Side-chain preferences of an antibody Fv against a phage gp6-like head-tail connector protein

The surface covered by this antibody Fv consists of a helix, the loop that follows it and a neighbouring helical face on a phage gp6-like head-tail connector protein from Lactobacillales. Charged and hydrophobic side chains lie interspersed across it. All structures and binding outcomes here are predictions from modelled interfaces, not measurements.

Target sequence: MTEQEKVDLLPIFKERMHIFHDSEDDNLKAIIEGSKSEIKRMTGSDDLNIIGIRELVLERSRYVYNDSVEFFEDNFQAQILGMSAVISETEVTGDESVSTPEDK

Starting Fv: VH: EVQLVQSGAEVKKPGASVKVSCKASGYIFLDYNIHWVRQAPGQGLEWIGGIIIFGNETIYRRKFQGRVTMTADTSTSTVYMELSSLRSEDTAVYYCARSALGRLKYWGQGTLVTVSS VL: DVQVTQSPSSLSASVGDRVTITCRSSQSLTDSDGKKYLSWYLHKPGKAPQLLIYEASNRASGVPDRFSGSGSGTDFTLTISSLQPEDFATYYCMQSEDRVITFGQGTKVEIK

Residues are numbered sequentially along each chain, and binder residues are marked VH or VL. Initially, VH Asp31 pairs with target Arg16 and Arg54, VH Asn33 and Ser99 hydrogen-bond to target Glu15, and VH Phe54 rests against both helical regions. VL meets the target loop between His18 and Ser23. Each mutant is made from, and compared with, the best design so far, called the template.

VH p.Phe54Trp enlarges a CDR-H2 ring that contacts target Arg16, Met17, Leu58, Glu59 and Arg62. This mutant is predicted to bind the target far better and becomes the template. Tryptophan keeps those contacts, reaches target Phe13 and hydrogen-bonds to Glu59, suggesting that the indole fills the site more completely while supplying a donor that phenylalanine lacks.

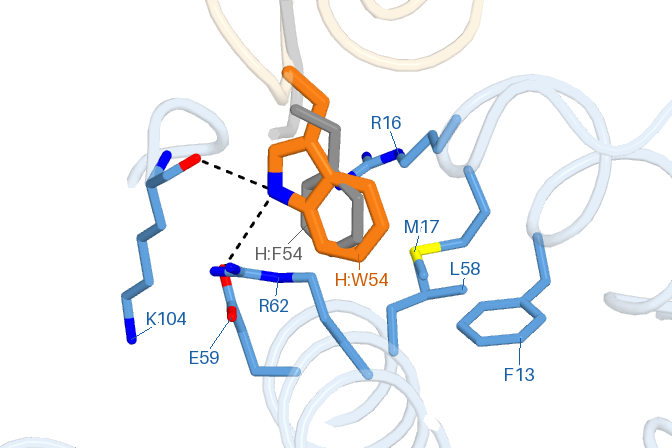
VH p.Phe54Trp, with the old side chain gray, the new one orange and target residues, including Phe13, Met17 and Glu59, blue. Each close-up shows one of several predicted models, with close polar atoms joined by dashes; some don't hold up in repeat predictions, and the text doesn't count them.

VH p.Leu30Ile alters a CDR-H1 residue that only grazes target Arg16. With this change, binding is expected to go down, so the template stands. Isoleucine packs against Arg16, which does not explain the loss, although branching next to the backbone may suit the loop poorly.

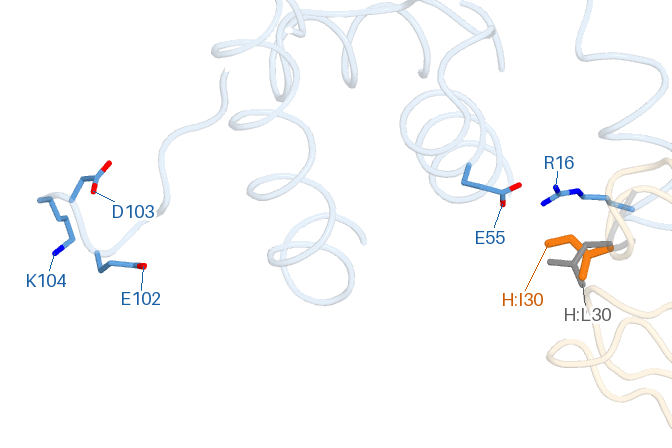
VH p.Leu30Ile with target residues including Arg16 and Glu55.

VH p.Gly55Leu adds a side chain at a CDR-H2 position with no persistent target contact. For this mutant, the modelled interface binds better, and the change is carried forward. Leucine lies against target Met17, probably burying more hydrophobic surface beside the tryptophan.

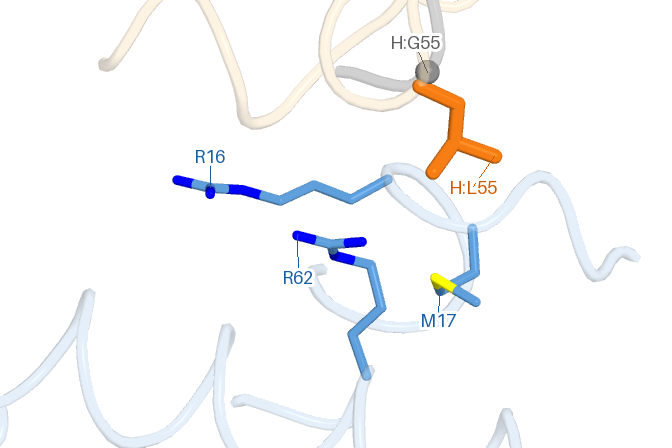
VH p.Gly55Leu with target Arg16, Met17 and Arg62.

VL p.Glu97Leu removes a CDR-L3 charge that has no regular partner on the target. The predicted complex is about as tight as the template's, and the change is not kept. Leucine finds no partner either, which probably accounts for the indifference.

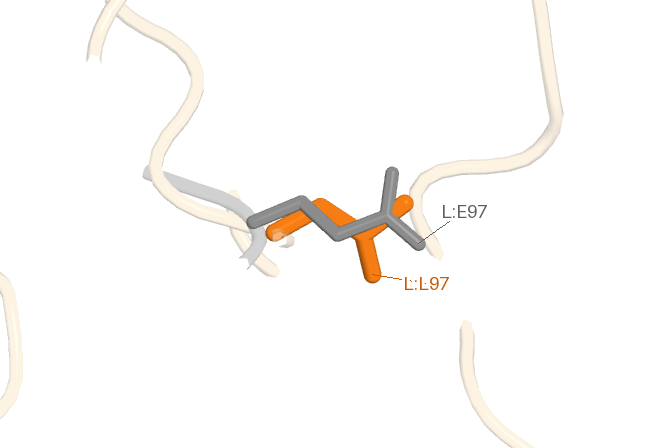
VL p.Glu97Leu, with no target residue near enough to be drawn.

VH p.Asp31Val replaces the CDR-H1 aspartate that touches target Ile12 and forms salt bridges with Arg16 and Arg54. The mutant is predicted to bind far worse and is set aside. The Fv adopts a different pose, with valine against target Gly82 and Met83, suggesting that the salt bridges help hold the original orientation.

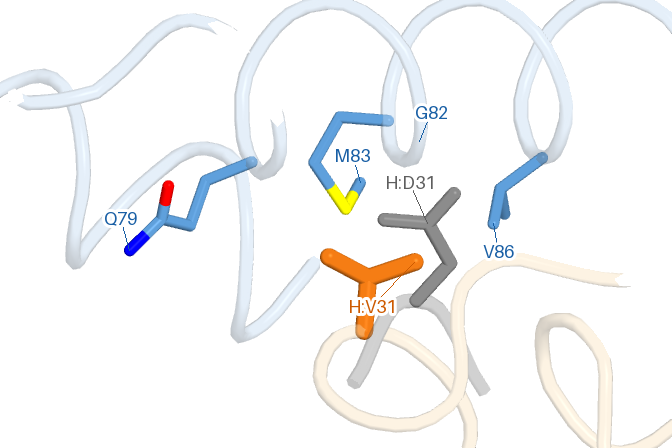
VH p.Asp31Val, with the old binder laid onto the new pose, beside target Gln79, Gly82, Met83 and Val86.

VH p.Ile52Ser shortens a CDR-H2 side chain resting on target His18. If it is applied, computed binding goes down, so isoleucine stays. Serine still touches His18, and both it and VH Asn33 form hydrogen bonds to that residue, but VH Ile59 loses its contact there. The polar gains apparently do not repay the lost hydrophobic packing.

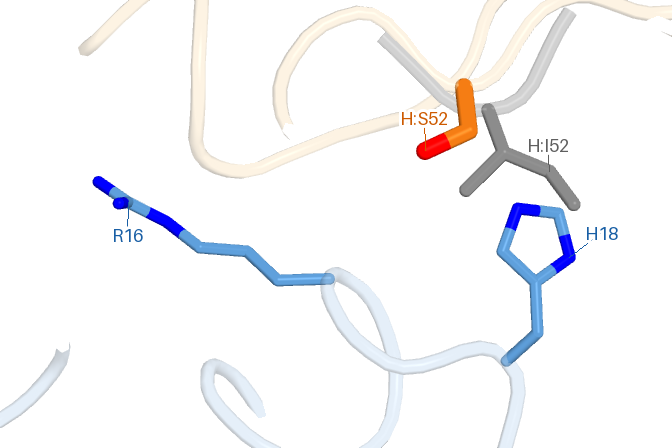
VH p.Ile52Ser with target Arg16 and His18.

VH p.Trp54Arg puts a positive charge where the indole spans target Phe13, Arg16, Met17, Leu58, Glu59 and Arg62. The modelled interface binds far worse, and tryptophan is retained. No reliable pose emerges, but a flexible cation plausibly fits badly among hydrophobic residues and target arginines, despite the nearby glutamate.

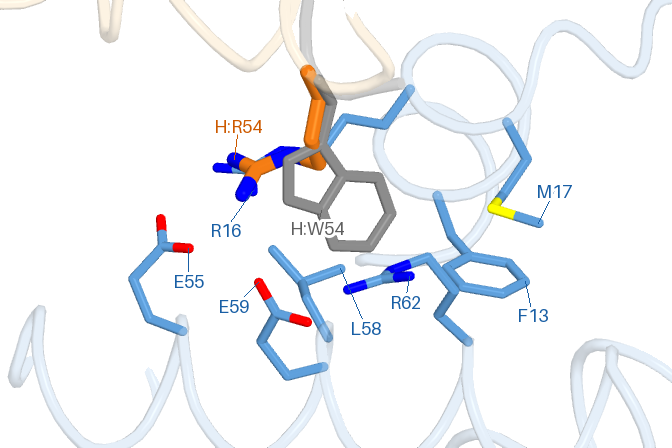
VH p.Trp54Arg laid onto the template's pose, with target residues including Arg16, Glu59 and Arg62.

VH p.Leu30Asp places an acid where leucine brushes target Arg16. The predicted complex is about as tight as the template's, and leucine remains. Aspartate also makes only glancing contact, without a salt bridge, so a hydrophobic side chain seems unnecessary here.

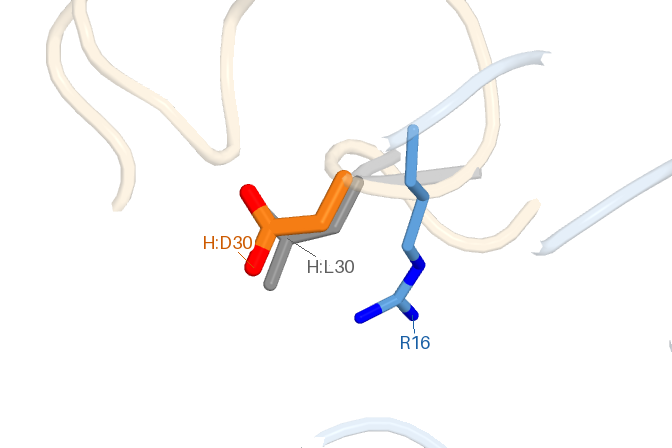
VH p.Leu30Asp with target Arg16.

VH p.Trp54Phe restores the starting ring, now beside VH Leu55, in place of the indole that bridges both helical regions. This mutant is predicted to bind worse and is not adopted. Phenylalanine loses the contact with target Phe13 and the hydrogen bond to Glu59 while keeping the other packing, which supports a contribution from those interactions.

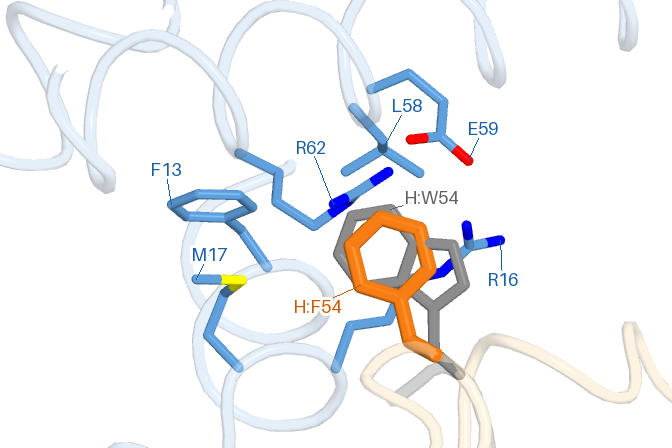
VH p.Trp54Phe with target residues including Phe13, Met17 and Glu59.

VH p.Ala100His enlarges a CDR-H3 residue that scarcely reaches target Glu15. With it, binding is expected to stay roughly flat, and the template is unchanged. Histidine meets target Pro11, but the cost of partly burying a polar ring may offset that contact.

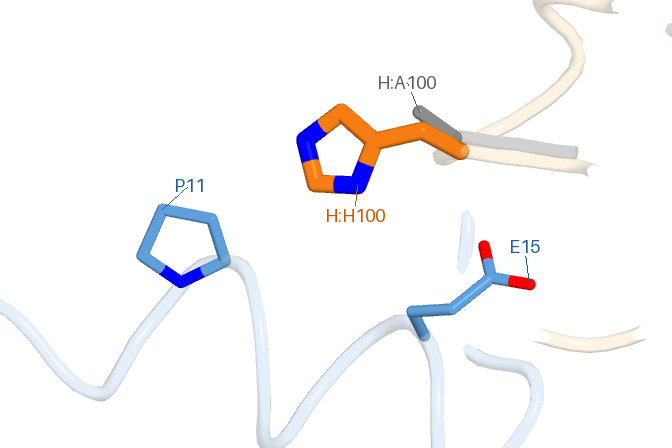
VH p.Ala100His with target Pro11 and Glu15.

VH p.Asp31Lys reverses the charge that pairs with target Arg16 and Arg54 beside Ile12. For this mutant, the modelled interface binds far worse, so aspartate stays. The Fv cannot be placed with confidence. As with valine, the salt bridges are no longer possible, and lysine probably adds repulsion.

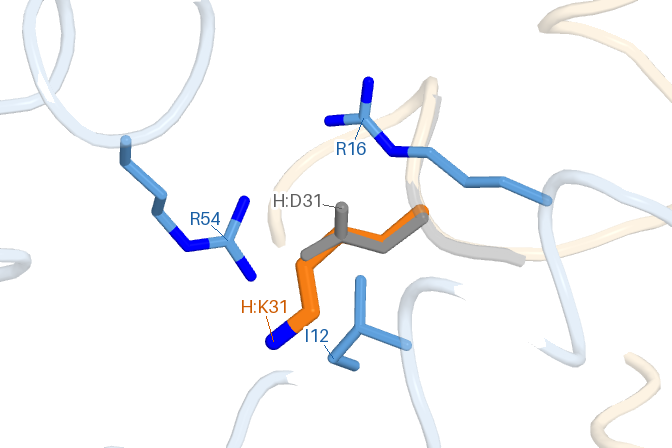
VH p.Asp31Lys laid onto the template's pose, with target Ile12, Arg16 and Arg54.

VH p.Trp54Gln substitutes an amide for the ring that packs across the helices and hydrogen-bonds to target Glu59. The complex is predicted to be far looser than the template's, and the change is dropped. Its pose is uncertain. Since glutamine can also donate a hydrogen bond, a donor without a broad aromatic surface appears insufficient.

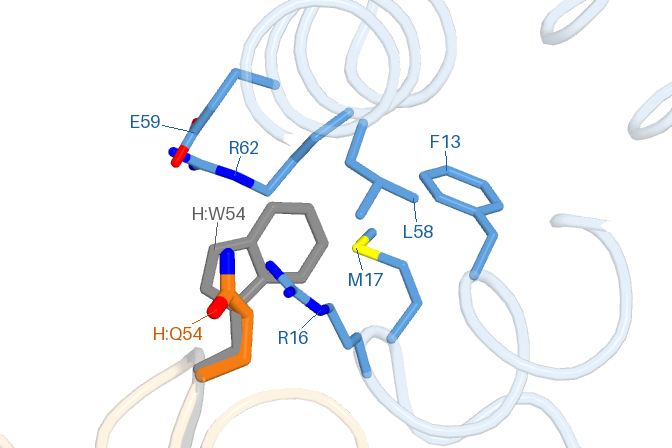
VH p.Trp54Gln laid onto the template's pose, with target residues including Phe13, Leu58 and Glu59.

VH p.Leu30Thr introduces a small polar residue where leucine lightly touches target Arg16. The mutant is predicted to bind far worse and is not kept. Threonine just reaches target Arg62, while VL Asp33 loses its hold on target Ser23 and VL Tyr37 leaves target Phe20. Threonine and isoleucine both branch at the beta carbon, unlike leucine and aspartate, so such branching may disturb CDR-H1 and, here, the seating of the Fv.

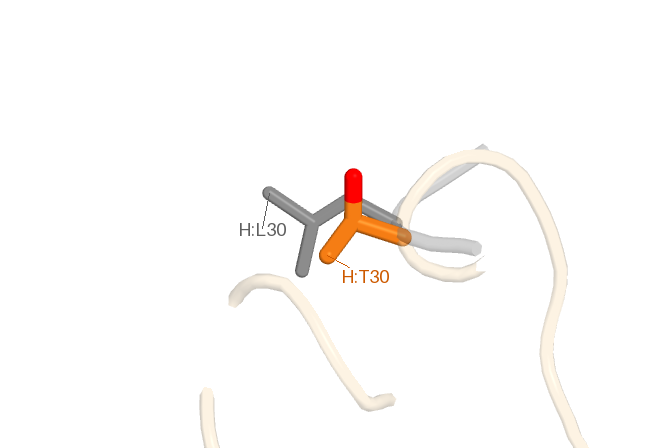
VH p.Leu30Thr, with the old binder laid onto the new pose and no target residue near enough to be drawn.

VH p.Ile28Arg adds a charge at a CDR-H1 position lying against target Arg54. If it is applied, computed binding falls steeply, and the template stands. No dependable pose is available to explain this, though repulsion between the arginines is a reasonable inference.

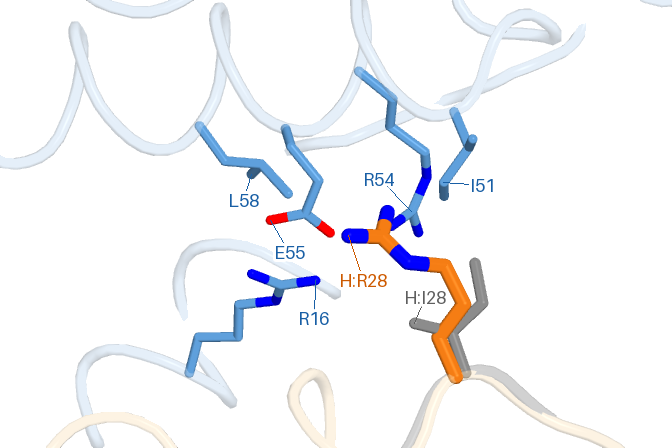
VH p.Ile28Arg laid onto the template's pose, with target residues including Arg16, Ile51 and Arg54.

VL p.Arg99Ser trims a CDR-L3 side chain that leans on target His18. The modelled interface binds about as well, and arginine is retained. Serine hydrogen-bonds to His18, perhaps exchanging one modest interaction for another.

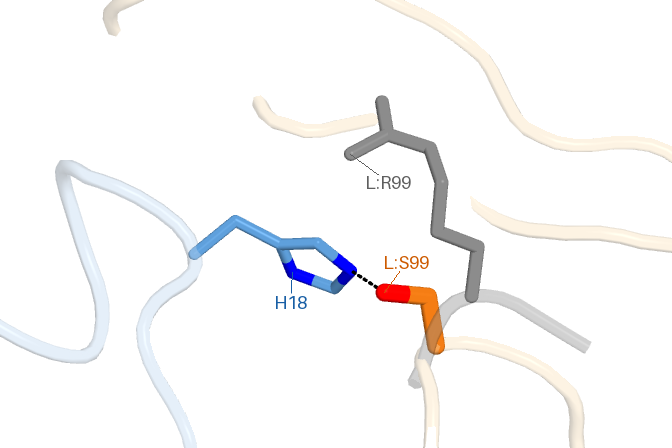
VL p.Arg99Ser with target His18.

VH p.Ala100Met lengthens the CDR-H3 side chain at the fringe of target Glu15. The predicted complex is tighter than the template's, and the change is kept. Methionine packs against target Pro11 and Glu15, and VH Asn33 gains packing on Glu15 too. A flexible, nonpolar chain probably follows this helix surface better than short alanine or rigid, polar histidine.

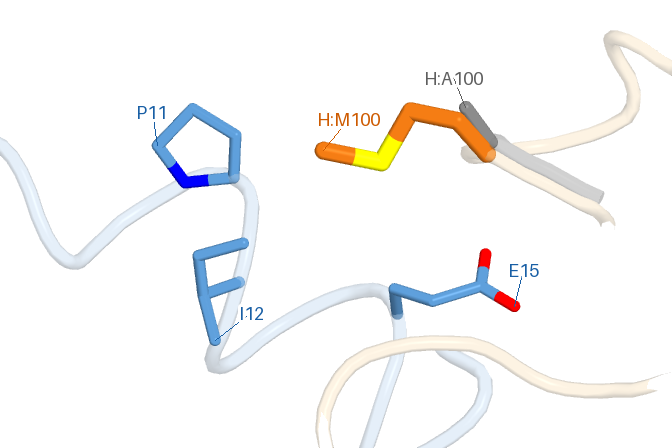
VH p.Ala100Met with target Pro11, Ile12 and Glu15.

The best design overall combines VH p.Phe54Trp, p.Gly55Leu and p.Ala100Met with an unchanged VL. It is predicted to bind far better than the starting Fv, and its interface is modelled with confidence.

Final Fv: VH: EVQLVQSGAEVKKPGASVKVSCKASGYIFLDYNIHWVRQAPGQGLEWIGGIIIWLNETIYRRKFQGRVTMTADTSTSTVYMELSSLRSEDTAVYYCARSMLGRLKYWGQGTLVTVSS VL: DVQVTQSPSSLSASVGDRVTITCRSSQSLTDSDGKKYLSWYLHKPGKAPQLLIYEASNRASGVPDRFSGSGSGTDFTLTISSLQPEDFATYYCMQSEDRVITFGQGTKVEIK

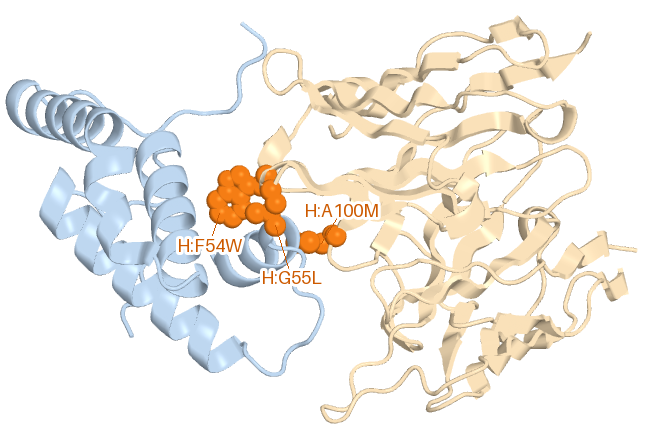
The whole final complex, with the target pale blue, the binder pale orange and side chains that differ from the start as orange spheres.

Against this target, the predictions favor two anchors: a large aromatic residue with a hydrogen-bond donor at VH 54, reaching target Phe13 and Glu59, and aspartate at VH 31, pairing with target Arg16 and Arg54. Around them they favor hydrophobic packing, with VH Leu55 on target Met17, VH Ile52 on target His18, VH Met100 on target Pro11 and Glu15, and VH Ile28, which in the final model rests on target Ile51. The hydrogen bonds from VH Asn33 and Ser99 to target Glu15 and the CDR-L1 contacts with the target loop persist, although no mutant tests them directly.

VL 97 and VL 99 tolerate the changes tried. The predictions argue against positive charge at VH 28, 31 or 54, near the target's arginines, and against losing the acid at VH 31 or the ring at VH 54. They also disfavor a small polar residue at VH 52 and beta-branched residues at VH 30.